Nanobody design against endoribonuclease YbeY

The target is the bacterial endoribonuclease YbeY: MPLLINDSNIKIKSINKTLLKKTLIKTMEYLNIENRHIDITFINDSQMKMLNRKYAKKNISTDVLSFSVEGYDKELLGNIFISLNYAKKNTFNNSNSLVKEVKILCIHGILHLLGYDHSNKKSEKVMFDLQEKLYEKFR

The starting nanobody is: QVQLVESGGGLVQAGDSLRLSCAASGRTARIRHMGWFRQAPGKERERVASIRWFLGDTDYADSVKGRFTISRDNAKRTLYLQMNTLKPEDTAVYYCAAKVFGGETYWGQGTQVTVSS

Here is the predicted structure of the unmutated complex.
């Protein structure tokens, strides 16, 4: 199973997980990682604050965090954590298209698991150009 | 760091049009959403129009639907607001705002729009 979506910690009623999973598997196929495994977990604000404080140190308002598993598991690429509340707060639009926000956050998290970052202007341009292409291709 | 600079404000008469621009510079690849907000004296700041930067889908306050149009030029990292059929009630300081990956919101300094009857 290349992709697991876990919402046991927070219930998701407004997002069709089957459609989200289908879109993300196509993204993984394009990136040549369809034989790898990714766990995506939805968490609440308290859990996100705890993870962000403990591991990220700087990014207190993050709606997505990624933790890669390098070198020890040839199948497991890593874990992605998403806060739906932060994702909703990080939009100006009143019409709720939360699935659109979640899709882009998942793609963002996948790229981080692959080693992309946005720590400087050059790396962020590379990462976000690819992120935009992937989202457009597999909307 | 994202920097936002508004332009195009001014004094006009009711029924006139204005076009506002907001130039974004710095770490602009991080931008997820942009929008126009306005604040009249003694009132709270309100959203006028917003756009999902990459997707292009827009949202408007009811008071401006059909009169105002938000748009963007991705290559120039510039946000626009075309304001048609202006009314005295549209008089406010207009602010450009951007939300980025990482959760930060950046604001411009604002541009004054005054619509006289």
């Amino acid at each position: 199973m290349p992709l697991l979506i876990n919402d046991s910690n927070i219930k998701i009623k407004s997002i069709n997980k089957t459609l989200l999973k289908k879109t993300l598997i196509k993204t993984m196929e394009y990136l040549n990682i369809e034989n790898r495994h990714i766990d995506i977990t939805f968490i609440n604000d308290s859990q996100m604050k705890m993870l962000n404080r403990k591991y990220a140190k700087k990014n207190i308002s993050t709606d997505v965090l990624s933790f890669s598993v390098e070198g020890y598991d040839k199948e497991l690429l890593g874990n992605i954590f998403i806060s739906l509340n932060y994702a909703k707060k990080n939009t100006f639009n009143n019409s709720n298209s939360l699935v659109k926000e979640v899709k882009i956050l998942c793609i963002h998290g996948i790229l981080h698991l692959l080693g992309y970052d946005h720590s400087n202007k050059k790396s962020e341009k590379v990462m976000f150009d690819l992120q935009e292409k992937l989202y457009e291709k597999f909307r | 760091q994202v920097q936002l600079v508004e332009s195009g404000g001014g004094l006009v008469q009711a029924g006139d049009s204005l076009r506002l621009s907001c130039a974004a510079s710095g770490r602009t690849a991080r931008i997820r959403h942009m929008g126009w907000f306005r604040q009249a004296p003694g009132k709270e700041r309100e959203r006028v129009a917003s756009i999902r930067w990459f997707l292009g889908d827009t949202d408007y306050a009811d008071s401006v639907k059909g009169r105002f149009t938000i748009s963007r030029d991705n290559a120039k990292r510039t946000l626009y607001l075309q304001m048609n059929t202006l009314k005295p009630e549209d008089t406010a300081v207009y602010y450009c705002a951007a939300k980025v990956f990482g959760g930060e919101t950046y604001w411009g300094q604002g541009t004054q729009v005054t619509v006289s009857s």

All structures and effects on binding described here are computed predictions, not measurements.

In round 1, the substitution Phe54→Arg in CDR2 ranks higher than the starting design and is carried forward. The phenylalanine only rests against the target's Glu132, whereas the arginine keeps that contact and forms salt bridges with both Asp129 and Glu132. A positive charge probably suits this acidic stretch of helix better than an aromatic ring does.

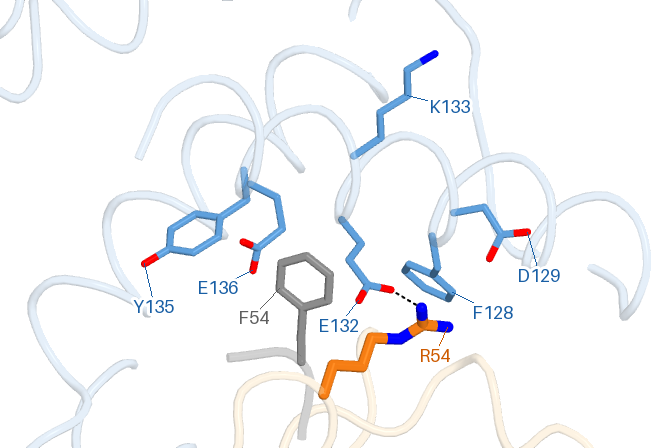
Phe54→Arg, with the old side chain in gray, the new one in orange and target residues, including Asp129 and Glu132, in blue. Here and below, any dashes link polar atoms that lie close in one sampled model; the text follows the consensus of the predictions, so the two can differ.

Round 2 tries His33→Phe in CDR1, and predicted binding is about the same, so histidine stays. Both rings lie against the target's Thr91 and Phe92. Phenylalanine gives up a hydrogen bond to Glu101 and contact with Asn90 but reaches Asn94 and Ser97, which may be an even trade.

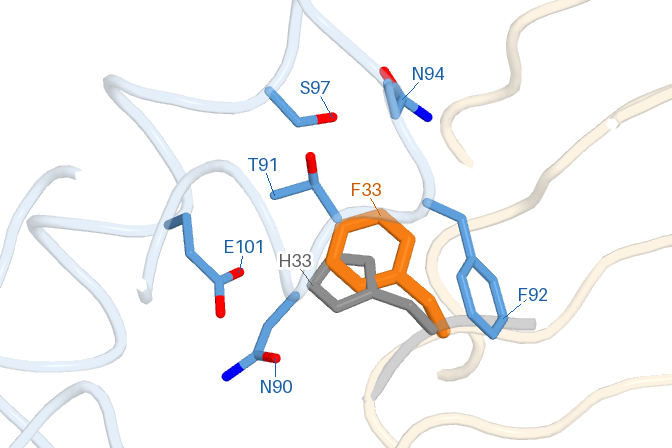
His33→Phe beside target residues Thr91, Phe92, Ser97 and Glu101.

Round 3 combines Arg30→Trp/Arg52→Gln/Lys99→Thr, one in each CDR, and ranks higher, becoming the best design so far. Trp30 keeps the arginine's contact with the target's Phe128, adds His118 and hydrogen-bonds to Glu124. Gln52 loses a salt bridge to the target's Glu101 and hydrogen bonds to Ser97, and only grazes Lys100. Thr99, like the lysine, sits against the target's Asn90 and Phe92, but its hydrogen bond goes to the Asn90 backbone. The broad tryptophan ring may help offset the lost bonds, though no single substitution can be credited.

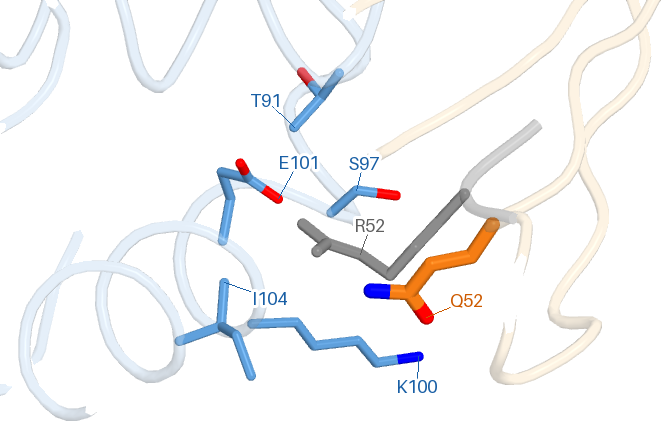
Arg52→Gln with target residues Ser97, Lys100, Glu101 and Ile104.

Round 4 repeats His33→Phe on this new background, and the design ranks about level with the best so far, so it is not kept. The ring still touches the target's Asn90, Thr91 and Phe92, and gaining contact with Ser97 again seems to balance losing the hydrogen bond to Glu101.

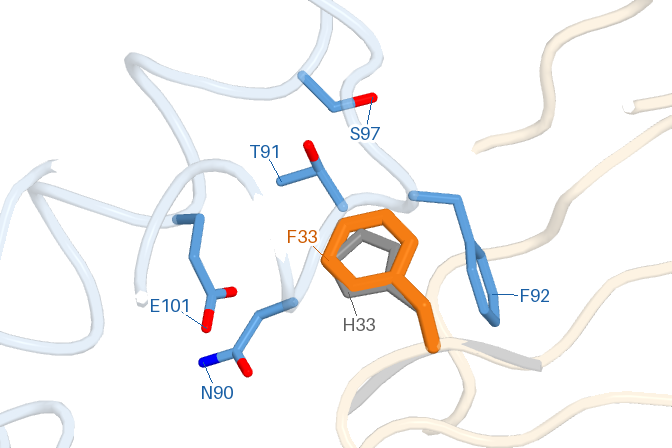
His33→Phe among target residues Asn90, Thr91, Phe92, Ser97 and Glu101.

With Val100→Lys in CDR3, round 5 gives weaker predicted binding, and valine is retained. Either side chain only brushes the target's Asp63 and Asn90, and the shifts elsewhere are small. The contacts do not explain the drop.

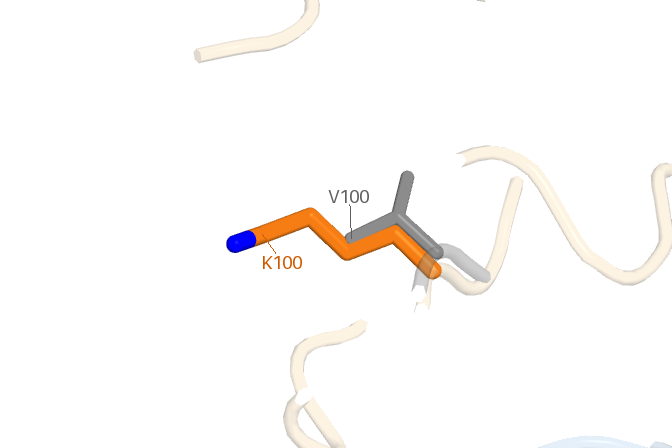
Val100→Lys, with no target residue near enough to be drawn.

Ala98→Tyr, at the base of CDR3, ranks lower in round 6 and is dropped. Despite its size, tyrosine makes no more than the alanine's marginal contact with the target's Phe92. Elsewhere, binder Trp30 loses its hydrogen bond to target Glu124, so the added bulk may disturb the neighboring loop while offering little in return.

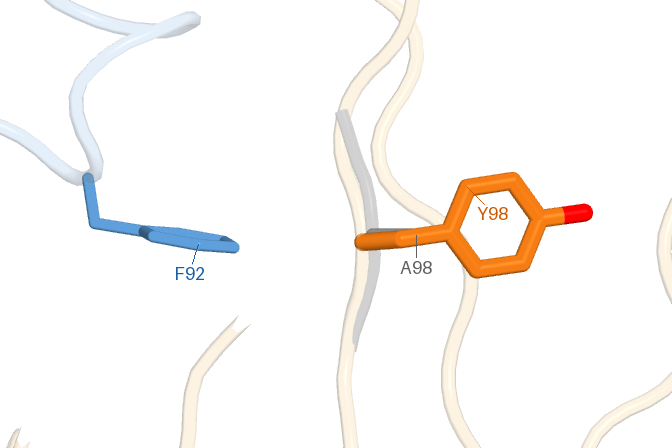
Ala98→Tyr near the target's Phe92.

Round 7 makes Arg27→Tyr/Trp30→Asn/Gly103→Val across CDR1 and CDR3; predicted binding is weaker and none is kept. Tyr27 settles against the target's Lys121 and Glu124, where the arginine makes little contact. Asn30 still touches the target's Phe128 but loses His118 and the hydrogen bond to Glu124. Val103 meets the target's Thr62, while the glycine's backbone hydrogen bond to Lys89 disappears. The losses at binder positions 30 and 103 plausibly outweigh the new packing, but their effects cannot be separated.

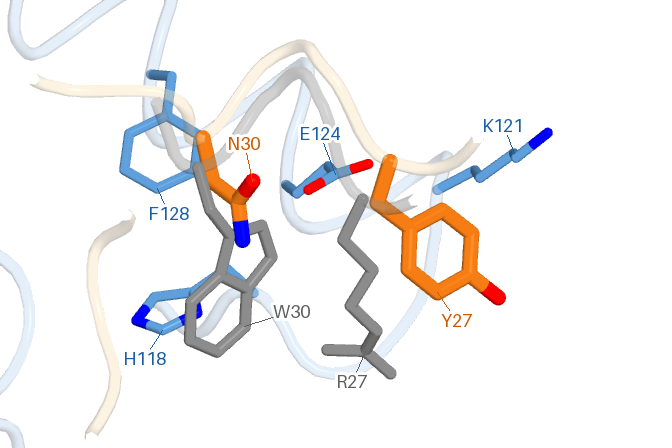
Arg27→Tyr/Trp30→Asn with target residues His118, Lys121, Glu124 and Phe128.

In round 8, Arg32→Lys/Gly103→Ala ranks lower and is set aside. In CDR1, Arg32 forms salt bridges with the target's Glu101 and Glu132 and leans on Ile104. Lysine pairs with Asp63 and Glu101 and touches Asn90, leaving Glu132 and Ile104 behind. Ala103 contacts the target's Thr62 and Tyr86 but, like valine, lacks the backbone bond to Lys89. Arginine's reach or glycine's backbone freedom could matter here, or both.

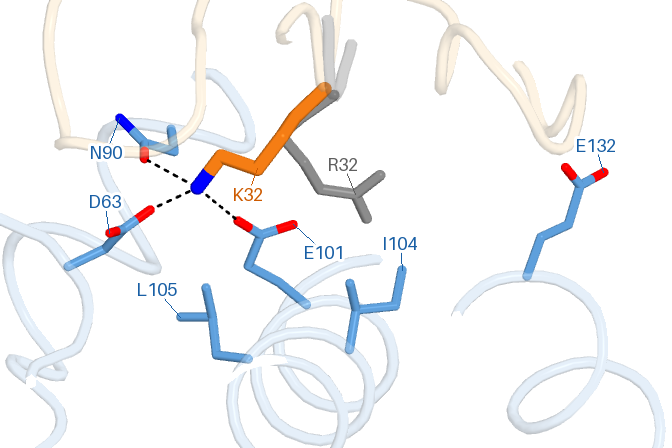
Arg32→Lys with target residues Asp63, Glu101, Ile104 and Glu132.

Round 9 tests Arg32→Lys/Gln52→Asp/Ala97→Trp, and predicted binding is far weaker, so the best design so far stands. Lys32 again pairs with the target's Asp63 and Glu101, and Asp52, like the glutamine, hardly reaches target Lys100. In CDR3, Trp97 contacts the target's Phe92 as alanine does, but binder His33 loses its packing against Asn90, Thr91 and Phe92. One reading is that the large ring crowds His33 off this patch, although the other substitutions may share the cost.

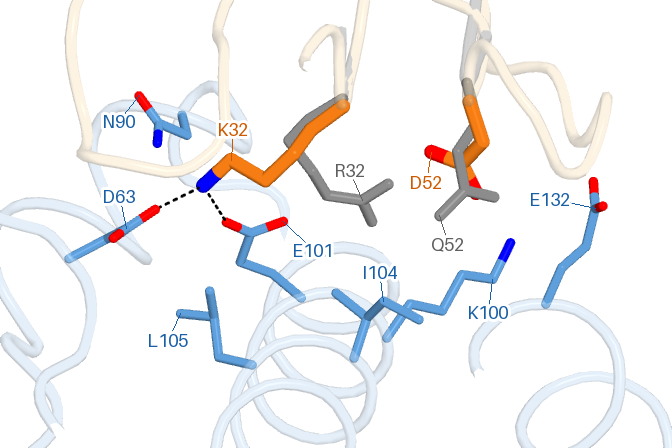
Arg32→Lys/Gln52→Asp with target residues Asp63, Lys100, Glu101 and Glu132.

Phe101→Tyr in CDR3 leaves the ranking essentially unchanged in round 10 and is not adopted. Both rings fit against the target's Leu105, His108 and Phe128, and tyrosine replaces packing on Gln131 with a hydrogen bond to it. The shared aromatic ring appears to do the work, with no clear benefit from the hydroxyl.

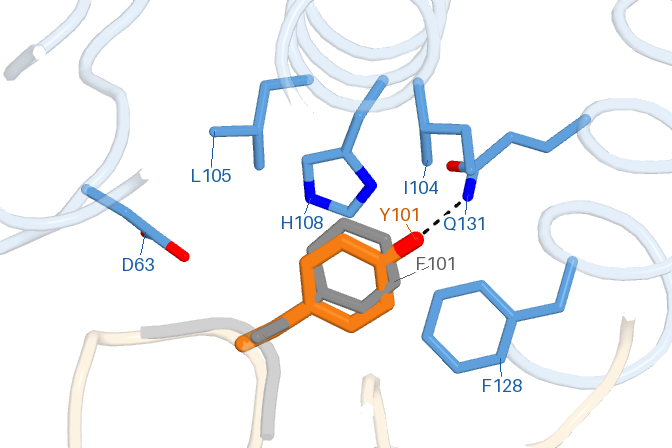
Phe101→Tyr among target residues Leu105, His108, Phe128 and Gln131.

Round 11 introduces Trp30→Leu/His33→Gln/Phe101→Met, which ranks far lower and is discarded. Leu30 holds only the target's Phe128, losing His118 and the hydrogen bond to Glu124. Gln33 stays on the target's Thr91 and Phe92 but loses Asn90 and the bond to Glu101. Met101 keeps the target's Leu105 and His108 but not Phe128 or Gln131. Each substitution removes a flat ring, and the combined loss of packing and hydrogen bonds probably accounts for the fall.

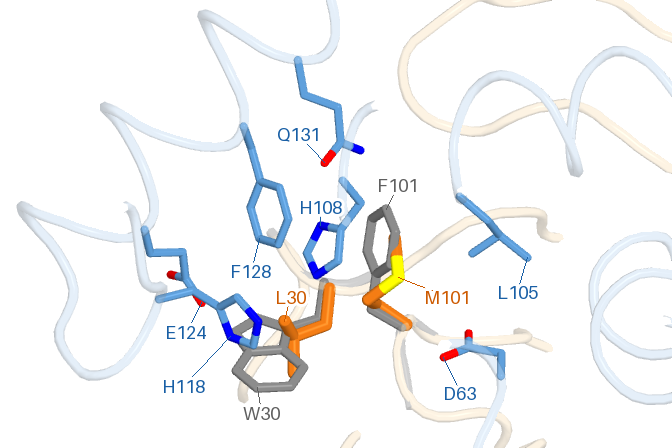
Trp30→Leu/Phe101→Met with target residues Leu105, His108, His118, Glu124 and Phe128.

For Arg32→His/Arg54→His/Phe101→His in round 12, predicted binding is much weaker, and the set is not kept. His32 hydrogen-bonds to the target's Glu101 in place of salt bridges to Glu101 and Glu132. His54 touches the target's Phe128 and loses the salt bridge to Asp129. His101 keeps the target's His108 but exchanges Leu105, Phe128 and Gln131 for Ser61 and a hydrogen bond to Asp63. Binder Trp30 also loses its hold on target Glu124 and Phe128. Histidine is mostly uncharged yet polar, so it likely replaces neither arginine's charge nor phenylalanine's hydrophobic surface.

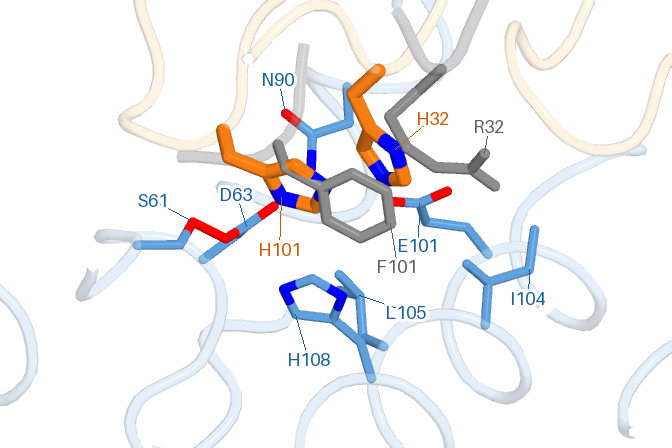
Arg32→His/Phe101→His with target residues Ser61, Asp63, Glu101 and His108.

Round 13 makes the single CDR2 substitution Asp57→Ile, and the design ranks far lower, so aspartate stays. Asp57 forms salt bridges with the target's Lys100 and Arg139, whereas isoleucine merely rests against Asn96 and Lys100. Some contacts shift elsewhere too, but with no other substitution involved, the loss of charge pairing is the likeliest cause.

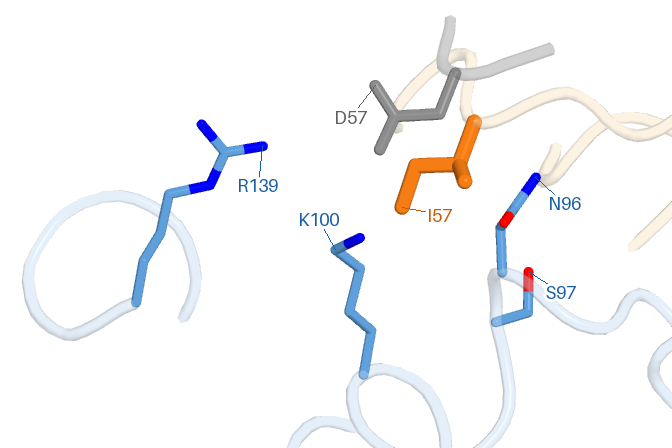
Asp57→Ile with target residues Asn96, Lys100 and Arg139.

In round 14, His33→Phe/Leu55→Ile gives stronger predicted binding, and both substitutions are carried forward. Phe33 keeps the target's Asn90, Thr91 and Phe92, adds Ser97, and lies against Glu101 instead of hydrogen-bonding to it. In CDR2, Ile55 retains the leucine's contacts with the target's Tyr135 and Glu136 and adds Glu132. Since His33→Phe alone makes little difference on the same background in round 4, the gain seems to need Ile55, by itself or together with Phe33. Its branching close to the backbone may fit this helix face more snugly.

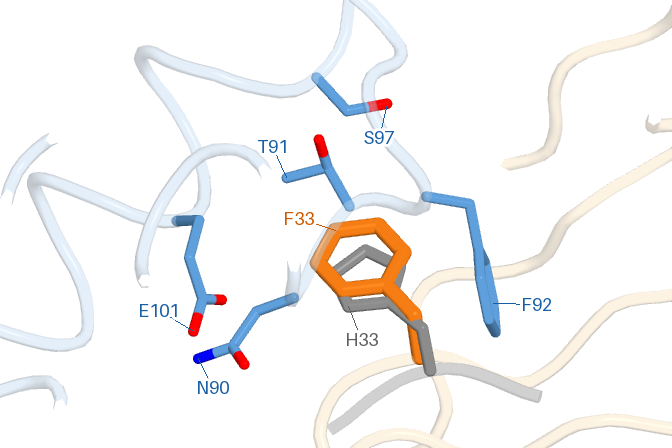
His33→Phe with target residues Asn90, Thr91, Phe92, Ser97 and Glu101.

Round 15 tries Trp30→Thr/Phe33→Val in CDR1, which ranks far lower and is not retained. Thr30 scarcely reaches the target's Glu124 and Phe128, and the tryptophan's hydrogen bond and contact with His118 are gone. Val33 keeps the target's Asn90 and Phe92 but loses Thr91, Ser97 and Glu101. These short side chains seem unable to cover the surface that the rings span, though the share of each is unknown.

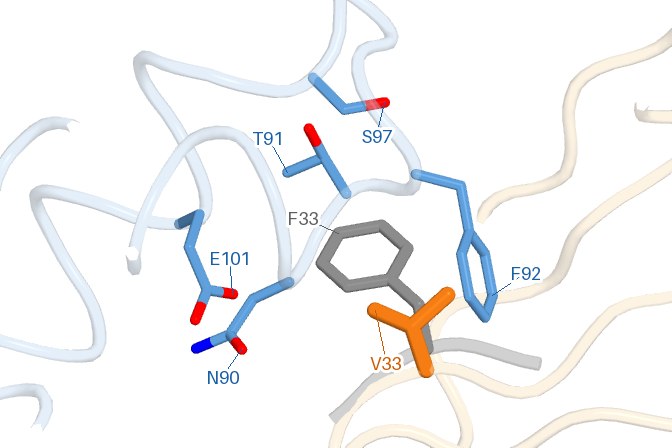
Phe33→Val beside target residues Asn90, Thr91, Phe92, Ser97 and Glu101.

The best design overall comes from round 14 and carries Arg30→Trp/His33→Phe/Arg52→Gln/Phe54→Arg/Leu55→Ile/Lys99→Thr. It ranks far higher than the starting nanobody, and its interface is predicted with confidence.

Its sequence is: QVQLVESGGGLVQAGDSLRLSCAASGRTAWIRFMGWFRQAPGKERERVASIQWRIGDTDYADSVKGRFTISRDNAKRTLYLQMNTLKPEDTAVYYCAATVFGGETYWGQGTQVTVSS

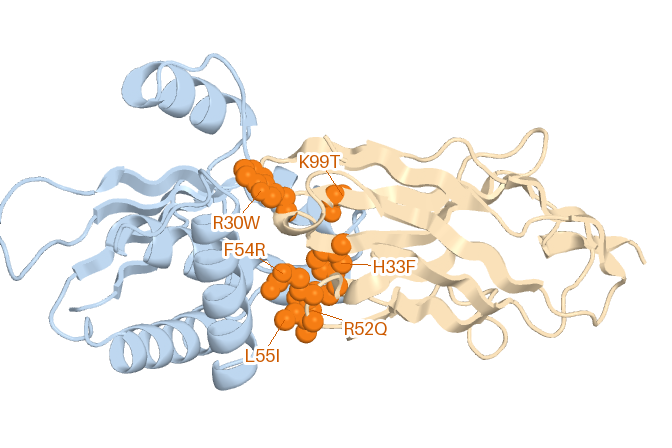
The whole final complex, with the target in pale blue, the binder in pale orange and side chains that differ from the start as orange spheres.

Against YbeY, the predictions favor a binder that matches the local charges. Binder position 54 does better as arginine, facing the target's Asp129 and Glu132, and position 57 as aspartate, facing Lys100 and Arg139. Single substitutions support both choices. Arginine also seems preferred at binder position 32, beside target Glu101, though that evidence comes only from combined substitutions.

The predictions also favor broad rings at the main packing sites: tryptophan at binder position 30 against the target's His118, Glu124 and Phe128; phenylalanine or histidine at 33 against the target's Asn90 to Phe92; and phenylalanine or tyrosine at 101 against the target's Leu105, His108 and Phe128. Isoleucine at binder position 55, tested alongside Phe33, suits the helix around target Tyr135.

Designs rank lower when they replace those rings with smaller or flexible side chains, or remove the paired charges. Added bulk or charge in CDR3 is disfavored in the forms tried, so the predictions support keeping the binder's Ala98 and Val100 and, less certainly, Ala97 and Gly103.